# A helical minibinder against a bacterial DUF4336 domain-containing protein

The starting design was an 87-residue helical minibinder that lay with its first two helices against the target, a bacterial DUF4336 domain-containing protein. All structures and effects on binding described here are a prediction model's estimates, not measurements.

Target sequence: MAQLTPFGPGLWLLAAPLKMLGLQLGTRMTVIRLDDGSVVLHSPVVIDDTLAKEIEAIGPVRHIIAPNTFHHLYVGSARDHWPEARVYGPEALKKKRPDLRLDTYLNENADLPFASELQPVTIDGTLFHETVLVHKATKTLVSSDLLENFPDCDHLLTRIYLKVNGVYGKPGWSRILRLAYRDHKAARASMNRLLALDFDRVILAHGVPVERDAHDVIEASYKFLDS

Starting binder sequence: DDEEYKKRFREQMNILAKAIFKDVKEDVKDPKDLKKVLKLVFKINEAILKKLFKEFFEDDDEFVKFFKSFKKGFKDNMDLFEDKLER

A model of the two together, with the target as the first chain:
Amino acid sequence: MAQLTPFGPGLWLLAAPLKMLGLQLGTRMTVIRLDDGSVVLHSPVVIDDTLAKEIEAIGPVRHIIAPNTFHHLYVGSARDHWPEARVYGPEALKKKRPDLRLDTYLNENADLPFASELQPVTIDGTLFHETVLVHKATKTLVSSDLLENFPDCDHLLTRIYLKVNGVYGKPGWSRILRLAYRDHKAARASMNRLLALDFDRVILAHGVPVERDAHDVIEASYKFLDS
Amino acid sequence: DDEEYKKRFREQMNILAKAIFKDVKEDVKDPKDLKKVLKLVFKINEAILKKLFKEFFEDDDEFVKFFKSFKKGFKDNMDLFEDKLER
Repeated sequence: MAQLTPFGPGLWLLAAPLKMLGLQLGTRMTVIRLDDGSVVLHSPVVIDDTLAKEIEAIGPVRHIIAPNTFHHLYVGSARDHWPEARVYGPEALKKKRPDLRLDTYLNENADLPFASELQPVTIDGTLFHETVLVHKATKTLVSSDLLENFPDCDHLLTRIYLKVNGVYGKPGWSRILRLAYRDHKAARASMNRLLALDFDRVILAHGVPVERDAHDVIEASYKFLDS
Repeated sequence: DDEEYKKRFREQMNILAKAIFKDVKEDVKDPKDLKKVLKLVFKINEAILKKLFKEFFEDDDEFVKFFKSFKKGFKDNMDLFEDKLER
């Protein structure tokens, strides 16, 4: 049975369970096939031998991305399957994970071999140090911690948490996580650069991908930067 | 600047405390159970803040001192919420 779900040409998704402090938030890996046939793993989940074979059927893995300082846990597992793949992550991750090889620091200005297909934008002014990637061919923003979207949730504690934080029923950015945005001017400038790019869908780590109106959703979710 | 940031932080935590009254009443009918869930959500939010700001604060004691006045403010808002339920 295939674990990867197609999400347009060259894109596949795998949602996985994740409990954080008793919250059933889930997480997500994105698999991207580049024009040269090589594969990018974005925000890896646990990869067993069956999943590794499924990924290898798409193409050779050459790039493994930790997109921010919080989505790095399973990069080591992915690297063990593909030890010759290059590992990318924010420079700030080096202090947090000194055990983790980072071959290239991930940021908007880095010389990335996939930049013509996956355009990077770094969201400045935050504790996340996230670089998001615009997949030009599908007009899809590949992110981890930019938006959360929980249209429904059966787990009572998680549902109450999401409602208190304003991310239940429609996509948004959690009220408590707004506090991670320490420099509103820098973050607003980054969002403006992002919103100048062409995309209408958003892949995210926690919840359901946003499949339309991406710019409007981001505008509404990040209005707090302007006050 | 640390003082401006602390002010924004206190304002956001007050908004969070008040959101409890508006958004969750439908999910738990028994006020006693609602109180238990809201206390747990508060503890989860505190734990999330500790994880987010671990690199910002040198140790747990510094974090506790920084958020001491906030903890009192949140408790005061919870007490007001409980009083409103009894009316």

Helix 1 of the binder ran from target R182 and H184, past L179, I176 and V164, to the positive pair R159 and K163. Helix 2 ran back alongside it, over a largely hydrophobic surface that included target L157, Y161, L21, L23, I176 and L127. Each variant was built on the best design so far, called the reference, and compared with it. All mutations were in the binder.

## 1. Y5L and F56I

Binder Y5, in helix 1, hydrogen-bonded to the backbone of target L179 and rested against R182. Binder F56, in helix 2, also lay against R182. The predicted effect of the two mutations on binding was about neutral, and the starting design remained the reference.

L5 only grazed target L179, I56 only grazed L127 and R182, and binder R8 lost its hydrogen bond to target H184. Aromatic rings can stack well against arginine, but these two appeared to be replaceable by aliphatic side chains.

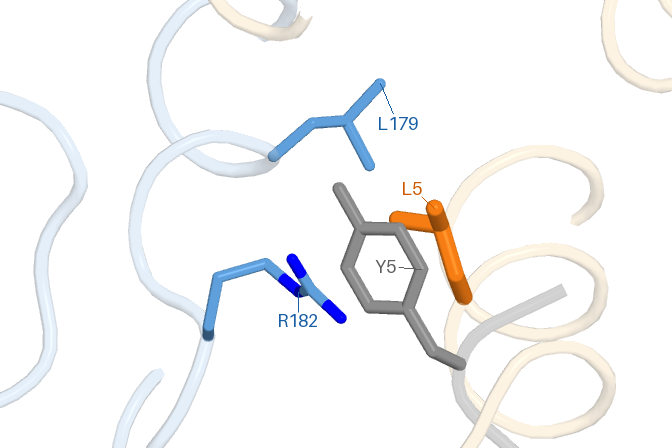
Y5L near target L179 and R182, with the old side chain in gray, the new one in orange and target residues in blue. The close-ups each come from a single predicted structure, whose polar contacts are dashed; the text goes by what most predictions agree on, which may be fewer bonds.

## 2. A19E and V41M

Binder A19, in helix 1, made slight contact with target V164 and R175, while V41, in helix 2, sat against Y161. Carrying A19E and V41M, the binder was predicted to interact more strongly than the reference, and both mutations were carried forward.

M41 reached target L157 and I160 as well as Y161, whereas E19 remained as marginal as the alanine. Binder D23 settled against target V164, although binder V24 and V28 loosened and D27 lost its salt bridge to target R159. The long, flexible methionine plausibly filled the hydrophobic patch better than valine, but neither mutation was tested alone.

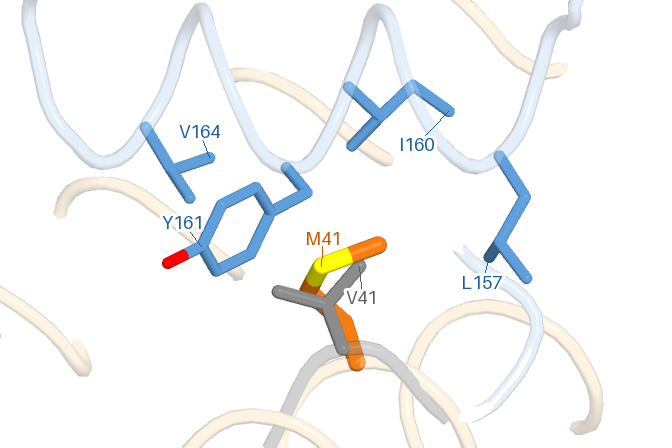
V41M with target L157, I160, Y161 and V164.

## 3. L16P

Binder L16, in the middle of helix 1, lay against target R175 and I176. In silico, the L16P variant's affinity declined relative to the reference, and the mutation was discarded.

P16 had no lasting contact with the target, and binder D23 shifted from target V164 to K163. Proline lacks both leucine's reach and the backbone NH that a helix needs, so lost hydrophobic contact and helix strain probably both contributed.

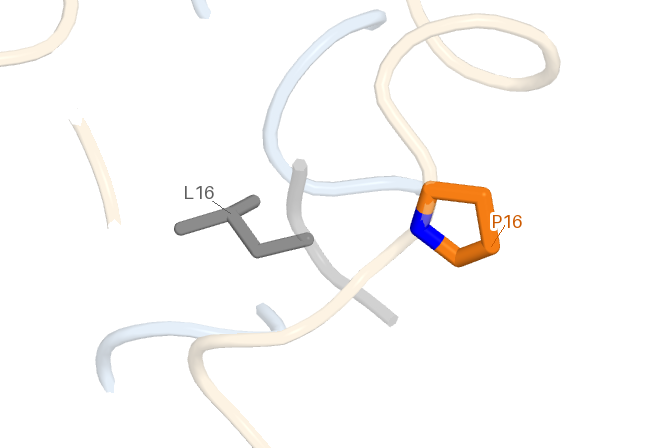
L16P, with the old binder superimposed on the new pose and no target residue close enough to be drawn.

## 4. F9I and M13E

In helix 1, binder F9 rested on target L179, and M13 brushed I176 and L179. Together, F9I and M13E were expected to lower affinity sharply, so the reference stood.

I9 still met target L179, while E13 made no stable contact. So small a change in contacts did not explain the size of the drop. A charge beside hydrophobic residues may have been costly, or the ring at position 9 may have supported the binder's own fold.

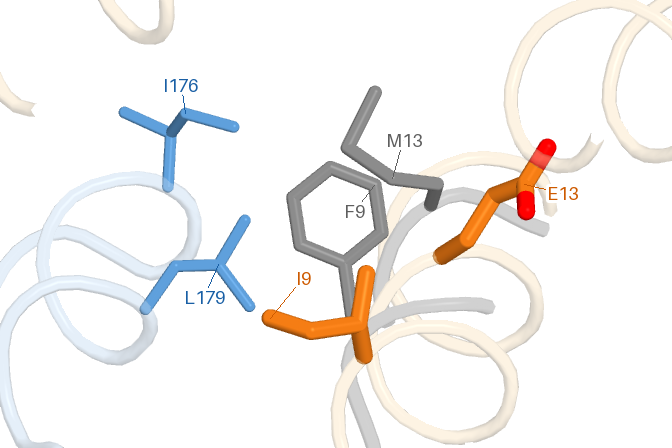
F9I and M13E with target I176 and L179.

## 5. R8T and L16N

Binder R8 hydrogen-bonded to the backbone of target R182 and to H184, against which it also lay. Binder L16 contacted target R175 and I176. The computed effect of R8T with L16N was unfavorable, and neither was kept.

T8 was out of steady reach of the target, and N16 retained only R175. Binder Q12 also came away from target L179, and binder I48 from I176. As with proline, removing leucine 16 uncovered target I176, which suggested a need for a hydrophobic side chain there, though the missing arginine could also have been responsible.

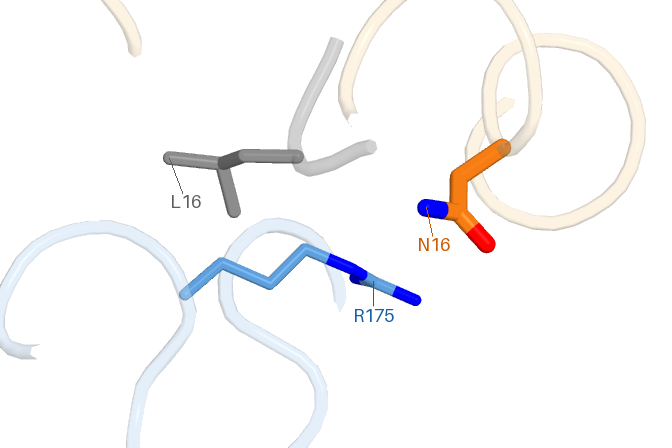
L16N and target R175, with the old binder superimposed on the new pose.

## 6. R8Q and F9I

These mutations replaced neighbors in helix 1: R8, which bonded to target R182 and H184, and F9, which covered L179. The modelled interaction was much weaker than that of the reference, and the variant was dropped.

Neither Q8 nor I9 held a stable target contact, and a new salt bridge from binder E19 to target R175 did not compensate. Both variants containing F9I had fallen steeply, which cast suspicion on the short, branched isoleucine without isolating it. Glutamine may also have lacked arginine's reach.

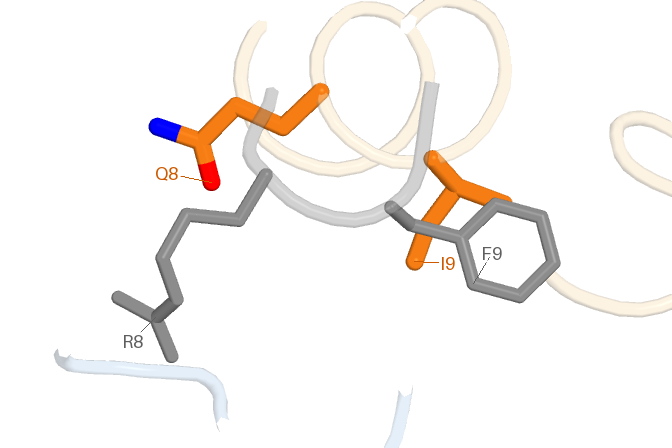
R8Q and F9I, with the old binder superimposed on the new pose and no target residue close enough to be drawn.

## 7. E19L and V28M

Binder E19 lightly touched target V164 and R175, and V28, in the loop after helix 1, lightly touched I160. In silico, the variant's affinity fell far below that of the reference, which was retained.

L19 lay against target R175, M28 skimmed L156 and I160, and binder K51 left target F70. The contacts offered little explanation. Glutamate may have provided a useful charge near R175, or methionine may have disturbed the loop.

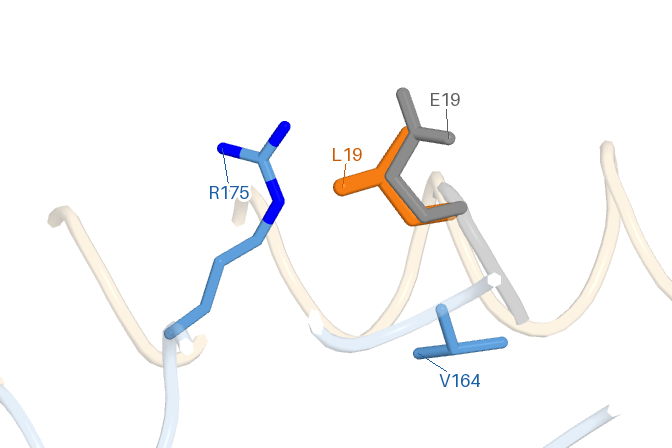
E19L with target V164 and R175.

## 8. I48P and L49A

At the center of helix 2, binder I48 contacted target L21, Y161 and I176, and L49 contacted I176 and L179. The pair of mutations was expected to weaken binding greatly and was not kept.

The complex could not be modelled with confidence, so no new contacts could be assigned. Proline probably disrupted the helix while alanine removed hydrophobic bulk, but their effects could not be separated.

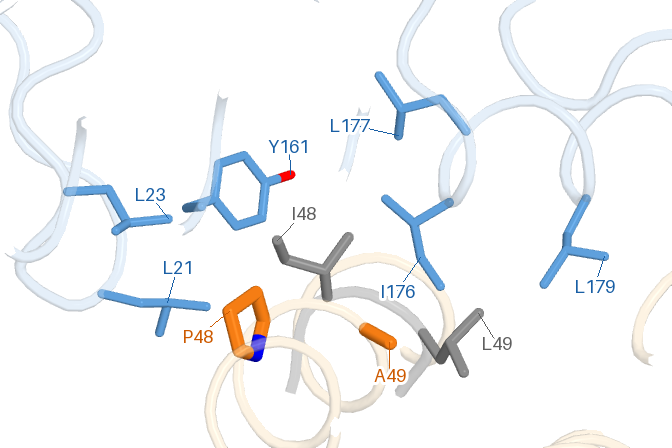
I48P and L49A with target L21, L23, Y161, I176, L177 and L179.

## 9. D23A

Binder D23, in helix 1, sat against target V164. The predicted effect of D23A was favorable, and this variant became the reference.

A23 only brushed target I160, K163 and V164. Further along the helix, however, binder E26 formed a salt bridge with target K163, and binder D27 regained its bridge to R159. Binder L49 lost contact with target L179, as did binder K51 with target F70. Alanine favors helices and took a carboxylate off a hydrophobic spot, which likely helped the nearby acidic residues reach their partners.

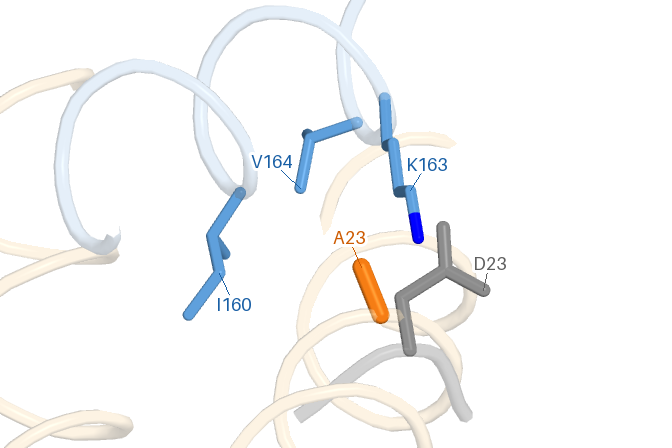
D23A with target I160, K163 and V164.

## 10. F9Y and I48F

Binder F9 rested on target L179, and I48 lay among M20, L21, Y161 and I176. Carrying F9Y and I48F, the binder formed a predicted interaction that roughly matched the reference, which stayed in place.

Y9 kept the contact with target L179, and F48 exchanged I176 for L23. Set beside the F9I variants, this was consistent with a preference for an aromatic ring at position 9. Position 48 seemed to have room for a larger hydrophobic group.

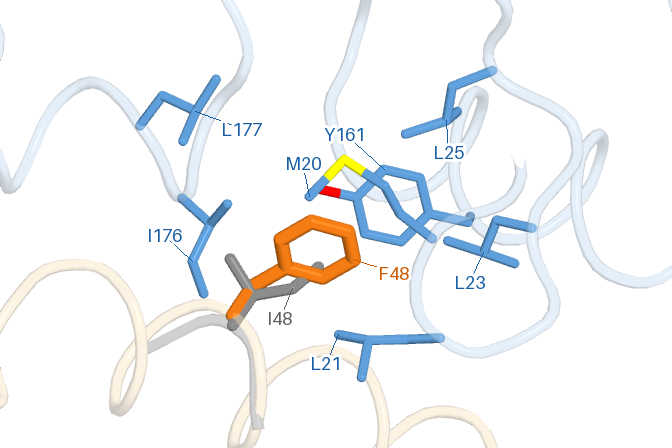
I48F with target M20, L21, L23, L25, Y161, I176 and L177.

## 11. N45V and F63E

Binder N45, in helix 2, lay against target Y161 and I176 and hydrogen-bonded to N165. F63, in helix 3, had no regular target contact. In silico, the variant's affinity was on par with the reference, and it was not adopted.

V45 touched only target I176, and E63 stayed clear of the interface. Binder L16 moved from target V164 to R175 and I176, while binder I44 and A47 lost some contact. The hydrogen bond appeared dispensable, perhaps because burying a polar group cost about as much as the bond returned.

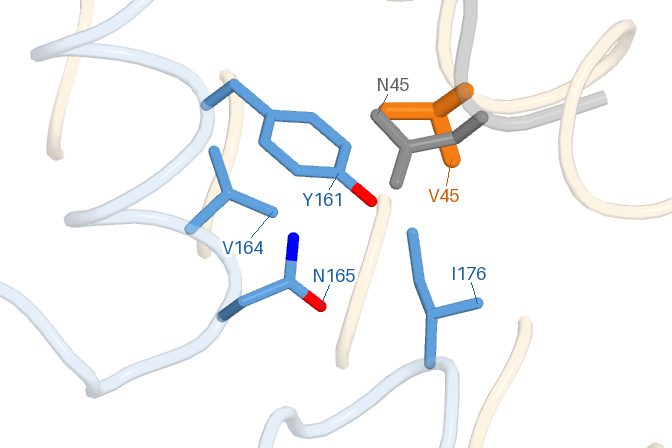
N45V with target Y161, V164, N165 and I176.

## 12. A47L and I48V

Binder A47 touched target L21, and its neighbor I48 touched M20, L21, Y161 and I176. A47L with I48V was expected to leave affinity largely intact, and the reference did not change.

L47 stayed on target L21, V48 kept only Y161 and I176, and binder F56 picked up target F70. The added bulk at position 47 may have offset the loss at 48, or this hydrophobic surface may simply have accepted several shapes.

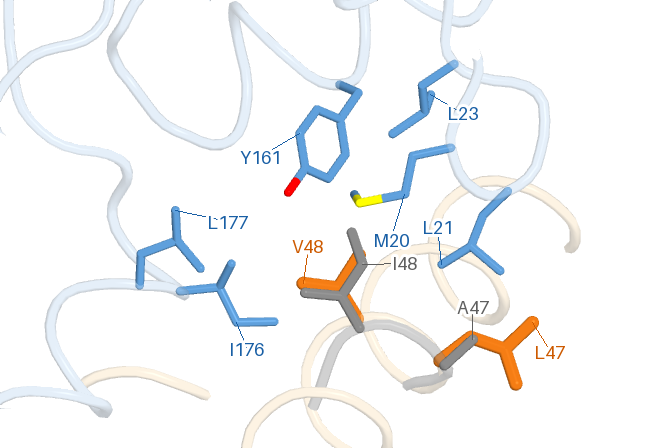
A47L and I48V with target M20, L21, L23, Y161, I176 and L177.

## 13. I44V

Binder I44, in helix 2, contacted target L23, L157 and Y161. The computed effect of I44V was essentially nil, so isoleucine was retained.

V44 kept target L23 and Y161 but no longer reached L157. Binder E19 also left target R175, and binder L52 left L127. The extra carbon of isoleucine seemed to add little, possibly because binder L40 and M41 also lay near target L157.

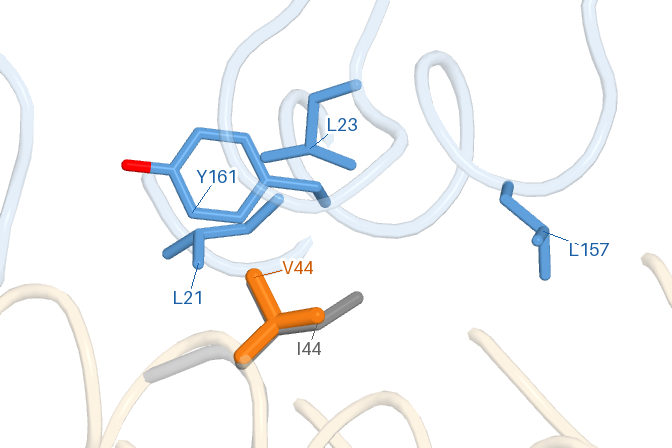
I44V with target L21, L23, L157 and Y161.

## 14. D27E and F70V

Binder D27, at the end of helix 1, formed salt bridges with target R159 and K163 and lay against I160 and K163. The binder's F70, in helix 3, made no persistent target contact. With D27E and F70V, the predicted interaction was far stronger, and the variant became the reference.

E27 kept those contacts and also lay along target R159, while V70 remained outside the interface. Binder L16 regained target I176, although binder R8 lost its hydrogen bond to the target R182 backbone and binder L52 came off L127. Glutamate is longer and more helix-friendly than aspartate, so it plausibly met the two positive charges more easily. An effect of F70V through the binder's fold could not be excluded.

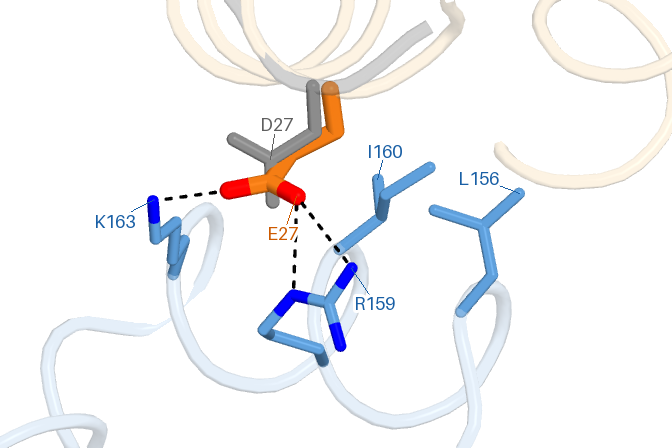
D27E with target L156, R159, I160 and K163.

## 15. Y5E and I20F

Binder Y5 hydrogen-bonded to the target L179 backbone and rested against R182, while I20 sat on V164. In silico, the variant's affinity declined steeply, and both mutations were discarded.

E5 formed a salt bridge with target R182, and F20 still touched V164. Binder L16 moved from target V164 to R175, and binder E27 no longer lay along R159. Because leucine had been tolerated at position 5, the loss of tyrosine alone was an unlikely cause. The new charge may have been poorly suited there, or the bulky F20 may have displaced helix 1.

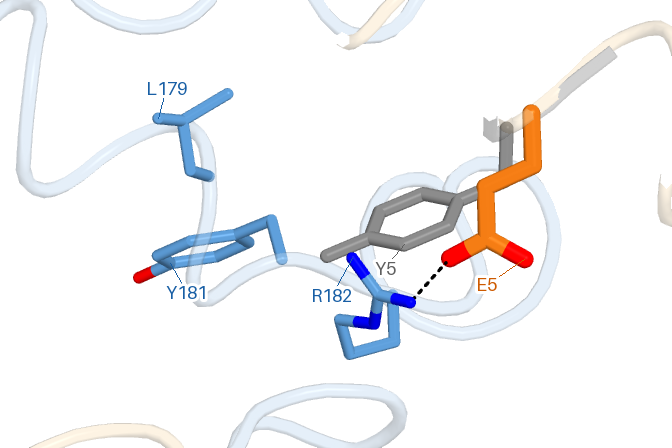
Y5E with target L179, Y181 and R182.

## What the predictions favored for this target

The best design was variant 14, which carried A19E, D23A, D27E, V41M and F70V. It had a confidently modelled interface and was predicted to bind far better than the starting design.

Final binder sequence: DDEEYKKRFREQMNILAKEIFKAVKEEVKDPKDLKKVLKLMFKINEAILKKLFKEFFEDDDEFVKFFKSVKKGFKDNMDLFEDKLER

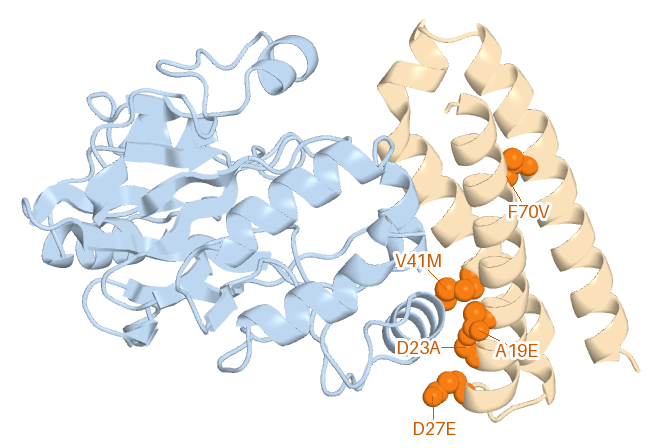
The final complex, with the target in pale blue, the binder in pale orange and the side chains that differ from the start as orange spheres.

The predictions favored a broad hydrophobic center. On helix 2, binder M41, I44, I48 and L49 covered target L157, I160, Y161, L21, L23 and I176, while binder L52, F53 and F56 extended the contact to target F70, L127, L179 and R182. Positions 44, 47 and 48 accepted hydrophobic side chains of different sizes, and position 45 accepted asparagine or valine.

Helix 1 appeared more demanding. The better designs had an aromatic residue at position 9 against target L179, leucine at 16 against V164 and I176, and alanine in place of aspartate at 23. Charge was best placed at the edges, with glutamate at 27 facing target R159 and K163, glutamate at 19 near R175, and arginine at 8 beside H184.

The predictions argued against proline within either contact helix and against a polar residue at 16. Isoleucine at 9, glutamate at 5 or 13, leucine at 19, phenylalanine at 20, methionine at 28 and alanine at 49 also called for caution, although each appeared only alongside another mutation. A new salt bridge was not enough on its own to make a design better.